# Substitutions in a minibinder against SlyX

The target was the SlyX protein from Planctomycetaceae.

Target sequence: MDPKAENVTQDQDSSLKRIVSLESLVTHLQYDLEQISKVVHNQQQKIDDLQRQIDLWAEQNESEGFDLPDPLQEKPPHY

Starting binder sequence: SPPPGTPGGRMMARLERELRRLQRNEARLVYLLGKLRLRFRMLGAGLASGIEDAETDAAIAEIAATIAELLAEAREIIANQ

The two are predicted to dock like this:
Amino acid sequence: MDPKAENVTQDQDSSLKRIVSLESLVTHLQYDLEQISKVVHNQQQKIDDLQRQIDLWAEQNESEGFDLPDPLQEKPPHY
Amino acid sequence: SPPPGTPGGRMMARLERELRRLQRNEARLVYLLGKLRLRFRMLGAGLASGIEDAETDAAIAEIAATIAELLAEAREIIANQ
């Protein structure tokens, strides 16, 4: 066997294994990022839902508990 | 808003505190996603360069390690919600 040719082939094989290993690592990290992104999106929707419920509660209580103008001169409180 | 000190006012205050907590955690996660996306872009550029020397491999490995740490931080924030 030619030692020089064997060394060149071994260097190429090592470089290919490193590239495949890096590609596999990047692929796994990309899947992890996508999963985190989905969780964040779902949490944003939960936050939006909670904010809407808080706003509805505030409007309902404001109309029923804080609006006391003369009833003979104004409409009853509404939402 | 319900008057402070009533049962409705105490419930509203609790809901608002929970909302602010969730918003702070979301802001942390969005910030981490931005850092992650930047690091992924850097990793892709390093791989696309085609340079295969020890210095470049070490830089790529360091970027990948940073990405793994940021992902672990994001997962911990999510788990503690």
């Amino acid at each position: 066997m030619d030692p020089k040719a064997e060394n060149v082939t071994q260097d190429q094989d090592s470089s290919l294994k490193r590239i495949v290993s890096l590609e596999s690592l990047v692929t796994h990290l990309q899947y992890d990022l996508e999963q985190i992104s989905k969780v964040v999106h779902n949490q944003q929707q939960k936050i939006d839902d909670l904010q809407r419920q808080i706003d509805l509660w505030a409007e309902q209580n404001e109309s029923e508990g804080f609006d006391l103008p003369d009833p003979l001169q104004e409409k009853p409180p509404h939402y | 808003s319900p008057p402070p000190g009533t049962p409705g006012g105490r419930m509203m205050a609790r809901l608002e505190r929970e909302l602010r907590r969730l918003q702070r955690n979301e802001a942390r996660l969005v910030y981490l996603l931005g850092k992650l996306r930047l690091r992924f872009r850097m990793l892709g550029a390093g791989l696309a360069s085609g340079i295969e020397d020890a210095e470049t491999d070490a830089a790529i490995a360091e970027i990948a390690a940073t990405i793994a740490e940021l992902l672990a931080e994001a997962r911990e924030i999510i788990a503690n919600q």

All structures and outcomes here were computed, and none was confirmed by experiment.

## 1. p.Leu29Pro

The edit p.Leu29Pro, in the binder's first helix, was predicted to be harmful. In the parent, the best design up to that point, binder Leu29 rested against target Val40. With proline there, the binder could not be placed reliably. Proline lacks the backbone NH needed for helical hydrogen bonding, so it probably distorted the helix. Leucine was retained.

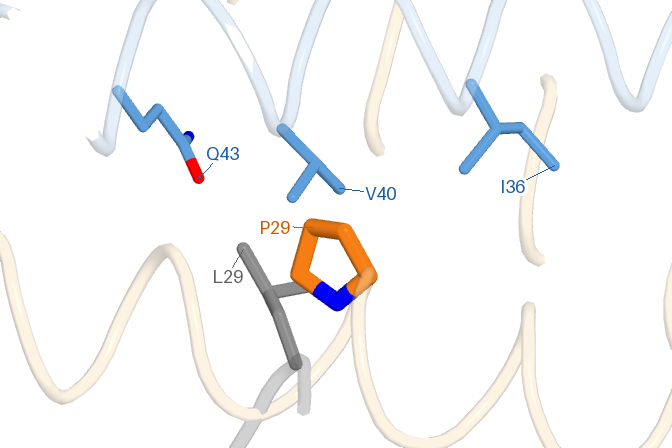
The site of p.Leu29Pro, with the old side chain in gray, the new one in orange, and target Ile36, Val40 and Gln43 in blue. Only one of the repeated predictions is pictured each time, with dashes for its possible hydrogen bonds; a bond that most other predictions lack is treated as absent in the text.

## 2. p.Met11Val

Early in the first helix, p.Met11Val was predicted to be harmless. Valine touched target Trp57 as methionine had, and binder Leu33 gained a contact with target Ile36. A smaller nonpolar side chain apparently served equally well against the tryptophan ring. Offering no advantage, the edit was not carried forward.

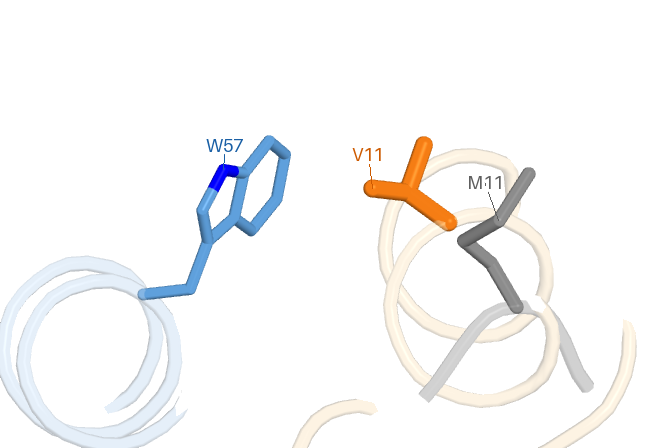
Binder p.Met11Val beside target Trp57.

## 3. p.Gln23Tyr

The first-helix edit p.Gln23Tyr was expected to hurt. Binder Gln23 had lain against target Ile47, whereas the tyrosine design had no dependable binding arrangement. A rigid aromatic ring may have been too bulky for a site that suited flexible glutamine. The parent stayed unchanged.

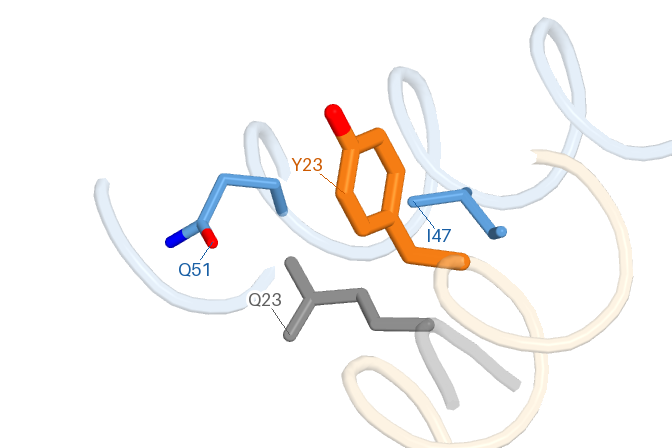
The p.Gln23Tyr design laid onto the parent's pose, with target Ile47 and Gln51.

## 4. p.Leu36His

Farther along the same helix, p.Leu36His was predicted to be very harmful. Binder Leu36 had made a hydrophobic contact with target Leu33, and after the edit the geometry of the complex was uncertain. Histidine's polar ring was probably a poor match for a surface offering it no hydrogen-bond partner. The edit was dropped.

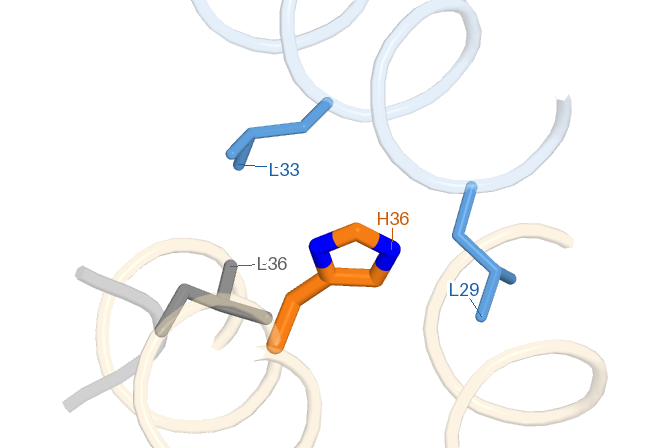
Binder p.Leu36His with target Leu29 and Leu33.

## 5. p.Ala74Leu

In the second helix, p.Ala74Leu was expected to hurt. The methyl group of binder Ala74 had sat against target Ile36, but no convincing complex emerged with leucine. Since both side chains are nonpolar, crowding was a likelier cause than a chemical mismatch. Alanine remained.

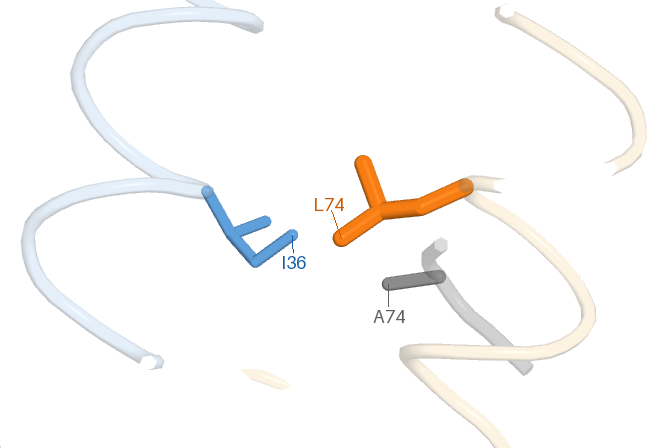
The p.Ala74Leu design superimposed on the parent's pose, near target Ile36.

## 6. p.Leu22Thr

The edit p.Leu22Thr, in the first helix, was predicted to be helpful. Leucine had contacted only target Ile47, while threonine also met target Gln43 and Lys46. Nearby, binder Glu18 gained packing and a salt bridge with target Lys46, and binder Leu15 reached target Gln53. Binder Ile78 lost its contact with target Ile36.

A smaller, partly polar side chain may have suited this mixed surface and let the opposite charges approach each other. This design became the parent.

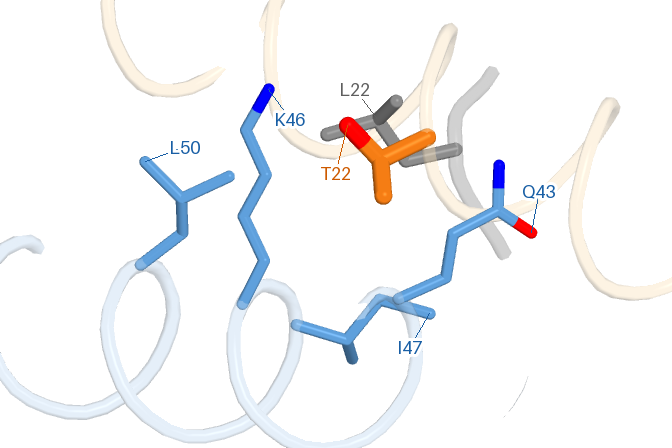
Binder p.Leu22Thr among target Gln43, Lys46, Ile47 and Leu50.

## 7. p.Gly44Ile

Late in the first helix, p.Gly44Ile was expected to help. Glycine had made no consistent contact with the target, whereas isoleucine reached target Val26. Binder Leu29 and Leu33 both lost contact with target Val40.

The added hydrophobic packing presumably outweighed those losses, and replacing a flexible glycine may also have steadied the helix. The new parent carried both Thr22 and Ile44.

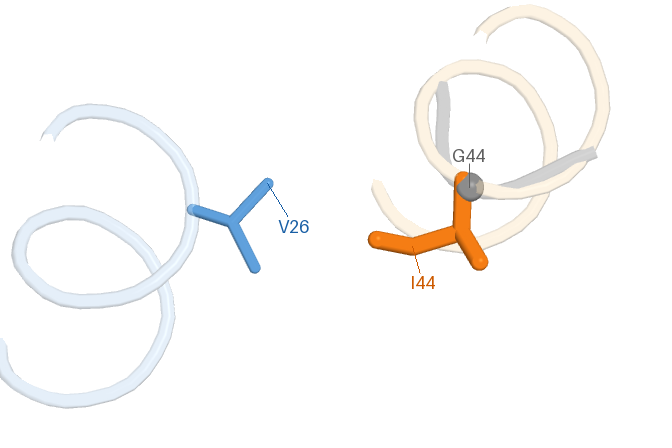
Binder p.Gly44Ile beside target Val26, with the old binder laid onto the new pose.

## 8. p.Pro2Tyr

In the binder's N-terminal loop, p.Pro2Tyr was predicted to be neutral. Tyrosine kept proline's contact with target Asn61, leaned on target Trp57 and formed a hydrogen bond to that tryptophan's backbone. These additions brought no clear benefit, perhaps because holding a mobile chain end in place has its own cost. The parent kept proline.

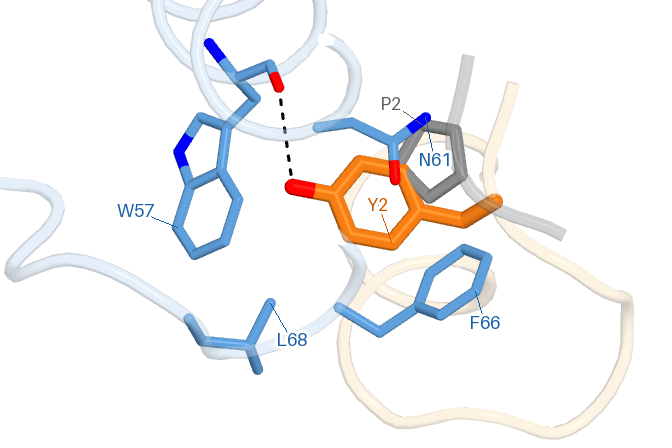
Binder p.Pro2Tyr with target Trp57, Asn61, Phe66 and Leu68.

## 9. p.Leu15Lys

The first-helix edit p.Leu15Lys was expected neither to help nor to hurt. Leucine had touched target Gln53 and Ile54. Lysine lay along target Leu50 and Gln53 and hydrogen-bonded to the latter.

Elsewhere, binder Pro2, Glu16 and Leu29 gained contacts with target Trp57, Ile54 and Val40, respectively. Binder Met11 parted from target Trp57, and binder Glu26 lost its packing and hydrogen bond with target Gln44. Gains and losses seemed to cancel, and the edit was not adopted.

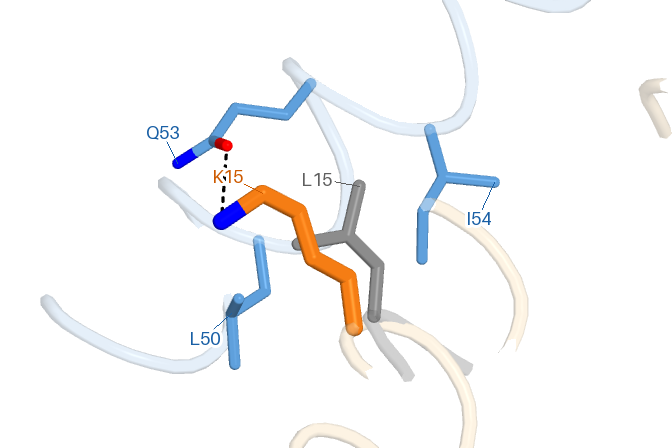
Binder p.Leu15Lys near target Leu50, Gln53 and Ile54.

## 10. p.Glu52Val

In the loop between the helices, p.Glu52Val was predicted to be harmless. Glutamate had packed against target Arg18 and formed a salt bridge with it, while valine only grazed it. The ion pair appeared dispensable, possibly because water competes well for such charges. The parent was left as it was.

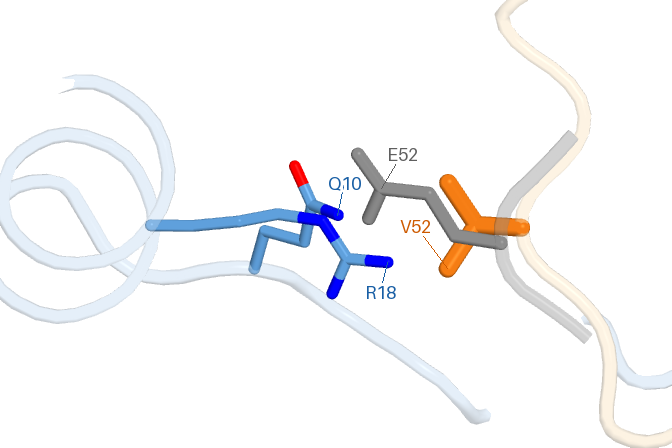
Binder p.Glu52Val with target Gln10 and Arg18, the old binder superimposed on the new pose.

## 11. p.Glu26Leu

Little change was expected from p.Glu26Leu, midway along the first helix. Glutamate had contacted target Gln43, Gln44 and Ile47, with a backbone hydrogen bond to Gln43 and another hydrogen bond to Gln44. Leucine lost both bonds but kept the packing and extended it to target Val40. Nonpolar contact plausibly made up for the polar interactions. Glutamate was retained.

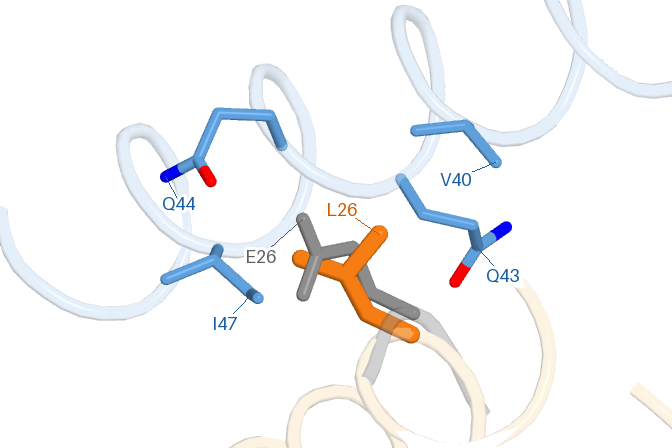
Binder p.Glu26Leu among target Val40, Gln43, Gln44 and Ile47.

## 12. p.Glu16Ile

The edit p.Glu16Ile, also in the first helix, was predicted to be neutral. Both side chains merely brushed target Ile54, so the position was probably too peripheral for added hydrophobicity to matter. The edit was set aside.

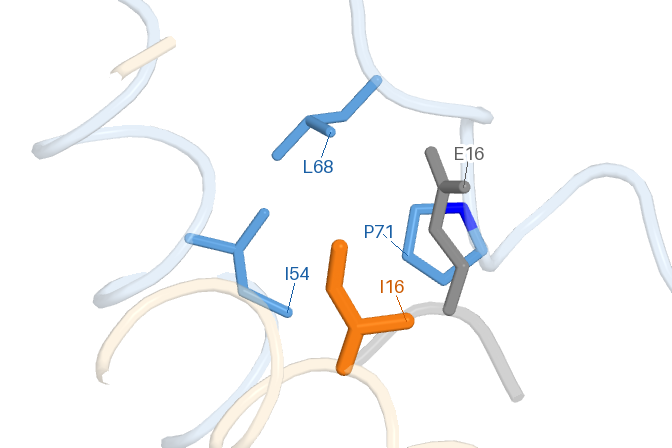
Binder p.Glu16Ile with target Ile54, Leu68 and Pro71.

## 13. p.Glu18Tyr

Two residues along, p.Glu18Tyr was predicted to be harmful. Glutamate had lain against target Lys46 and Leu50, forming a salt bridge with the lysine. Tyrosine kept the Leu50 contact and reached target Leu72, but gave up Lys46. Binder Thr22 also lost target Gln43, and binder Glu26 lost its packing and hydrogen bond with target Gln44.

An uncharged ring apparently could not replace a charge pair that may have aligned this stretch of helix. The parent kept Glu18.

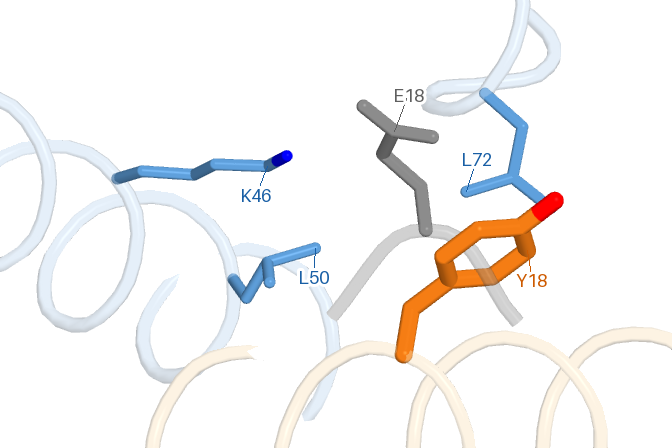
Binder p.Glu18Tyr near target Lys46, Leu50 and Leu72.

## 14. p.Gly5Glu

In the N-terminal loop, p.Gly5Glu was expected to make little difference. Neither residue held a lasting contact with the target, so the added charge presumably had nothing to act on. Glycine stayed.

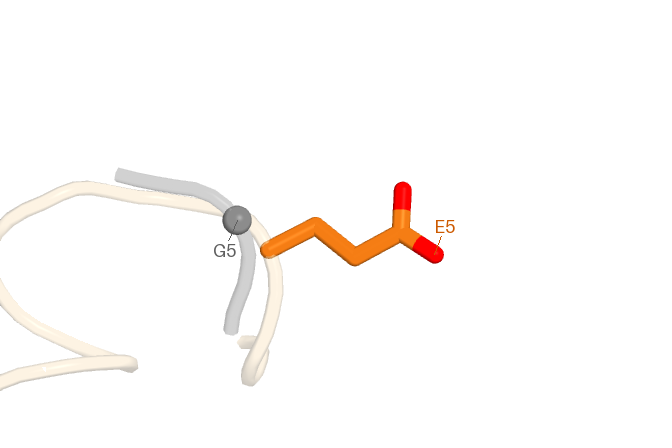
Binder p.Gly5Glu, with no target residue close enough to be drawn.

## 15. p.Ile67Leu

The second-helix edit p.Ile67Leu was expected to hurt. Leucine preserved isoleucine's contact with target Leu29 and added target Asp32. Binder Leu29 gained target Val39 and Val40, and binder Asp53 gained target Arg18. However, binder Leu33 lost target Ser37, and binder Phe40 lost target Val26 and Gln30.

Moving the branch point of the side chain may have shifted how the helices sat, although these mixed changes did not clearly explain the outcome. The edit was rejected.

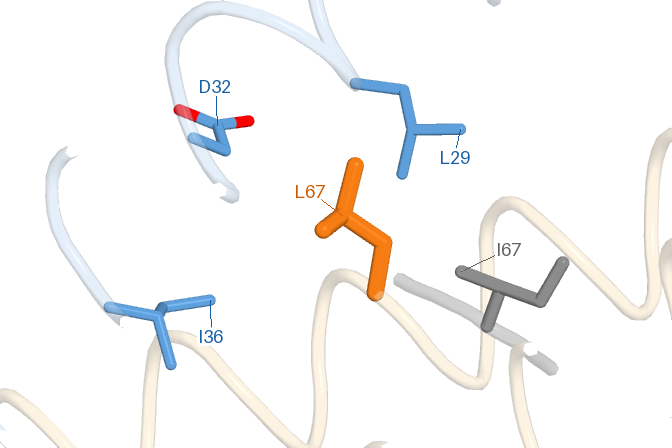
Binder p.Ile67Leu with target Leu29, Asp32 and Ile36, the old binder laid onto the new pose.

## 16. p.Gly8Tyr

Near the start of the first helix, p.Gly8Tyr was predicted to be harmless. Glycine had only skimmed target Trp57 and Asn61, whereas tyrosine settled against Trp57. As at binder position 2, extra aromatic contact with this tryptophan brought no evident gain, and the parent was unchanged.

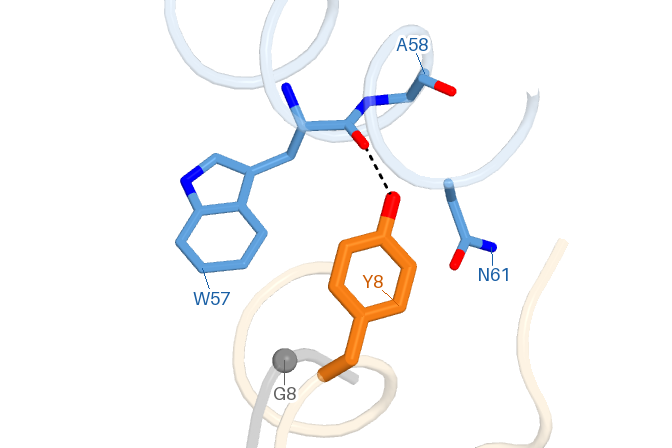
Binder p.Gly8Tyr beside target Trp57, Ala58 and Asn61.

## 17. p.Phe40Lys

The first-helix edit p.Phe40Lys was predicted to be helpful. Phenylalanine had contacted target Val26, Leu29, Gln30 and Leu33, and lysine kept all but Gln30. Binder Leu29 regained target Val40, binder Leu33 met target Leu33, and binder Leu36 reached target Leu29.

No new salt bridge appeared. Lysine's slender hydrocarbon stem probably covered the nonpolar patch while letting the neighbouring binder leucines approach more closely than the ring had allowed. The edit was carried forward.

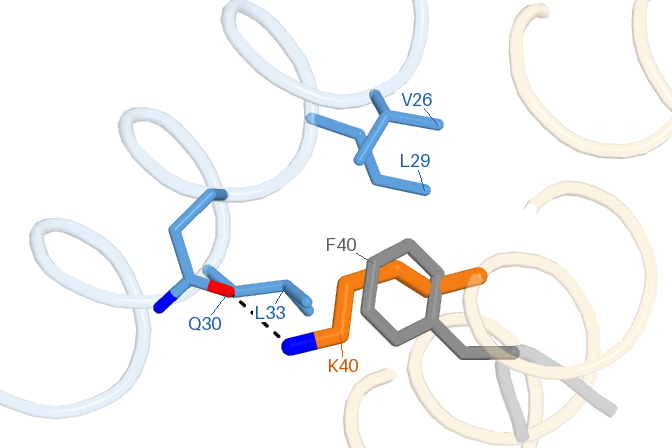
Binder p.Phe40Lys among target Val26, Leu29, Gln30 and Leu33.

## 18. p.Leu47Trp

Near the end of the first helix, p.Leu47Trp was predicted to be neutral. Leucine had spanned target Ile19, Leu22 and Glu23, while tryptophan engaged only target Leu22. The contacts did not explain why this narrowing was tolerated. Leucine was kept.

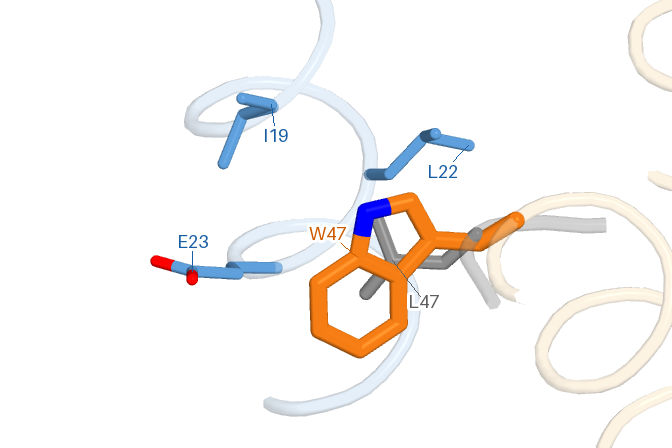
Binder p.Leu47Trp with target Ile19, Leu22 and Glu23.

## What the predictions favored

The best design was design 17, carrying p.Leu22Thr + p.Phe40Lys + p.Gly44Ile. It was predicted to be far better than the starting binder, and its interface was modelled with confidence.

Final binder sequence: SPPPGTPGGRMMARLERELRRTQRNEARLVYLLGKLRLRKRMLIAGLASGIEDAETDAAIAEIAATIAELLAEAREIIANQ

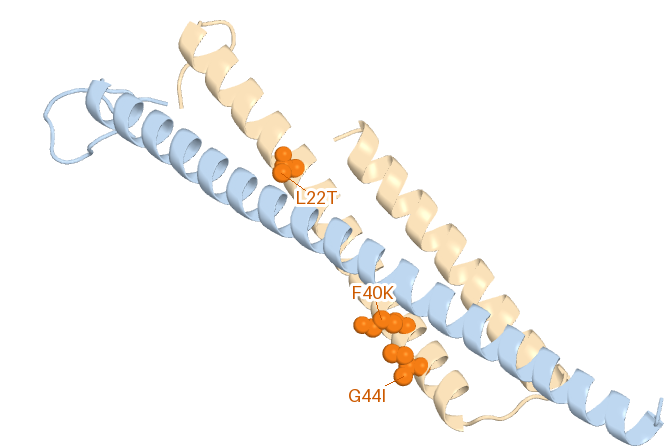
The whole final complex, with the target in pale blue, the binder in pale orange, and side chains that differ from the start as orange spheres.

The predictions favored a helical binder covering the target's long nonpolar stripe, from Ile19 to Trp57. On the binder's first helix, this meant leucines at positions 29 and 36, a hydrophobic side chain at 44 to reach target Val26, and flexible lysine over phenylalanine at 40. Around target Lys46, they favored a small, partly polar residue at binder position 22 and an acidic one at 18. The second helix fared better with β-branched Ile67 against target Leu29 and small Ala74 against target Ile36.

The binder changes to avoid were proline at 29, tyrosine at 18 or 23, leucine at 67 or 74 and, above all, histidine at 36. Extra aromatic contact with target Trp57 and the loop edits tried offered no predicted gain, so the fit along the helices appeared to matter more than added contacts at the edges.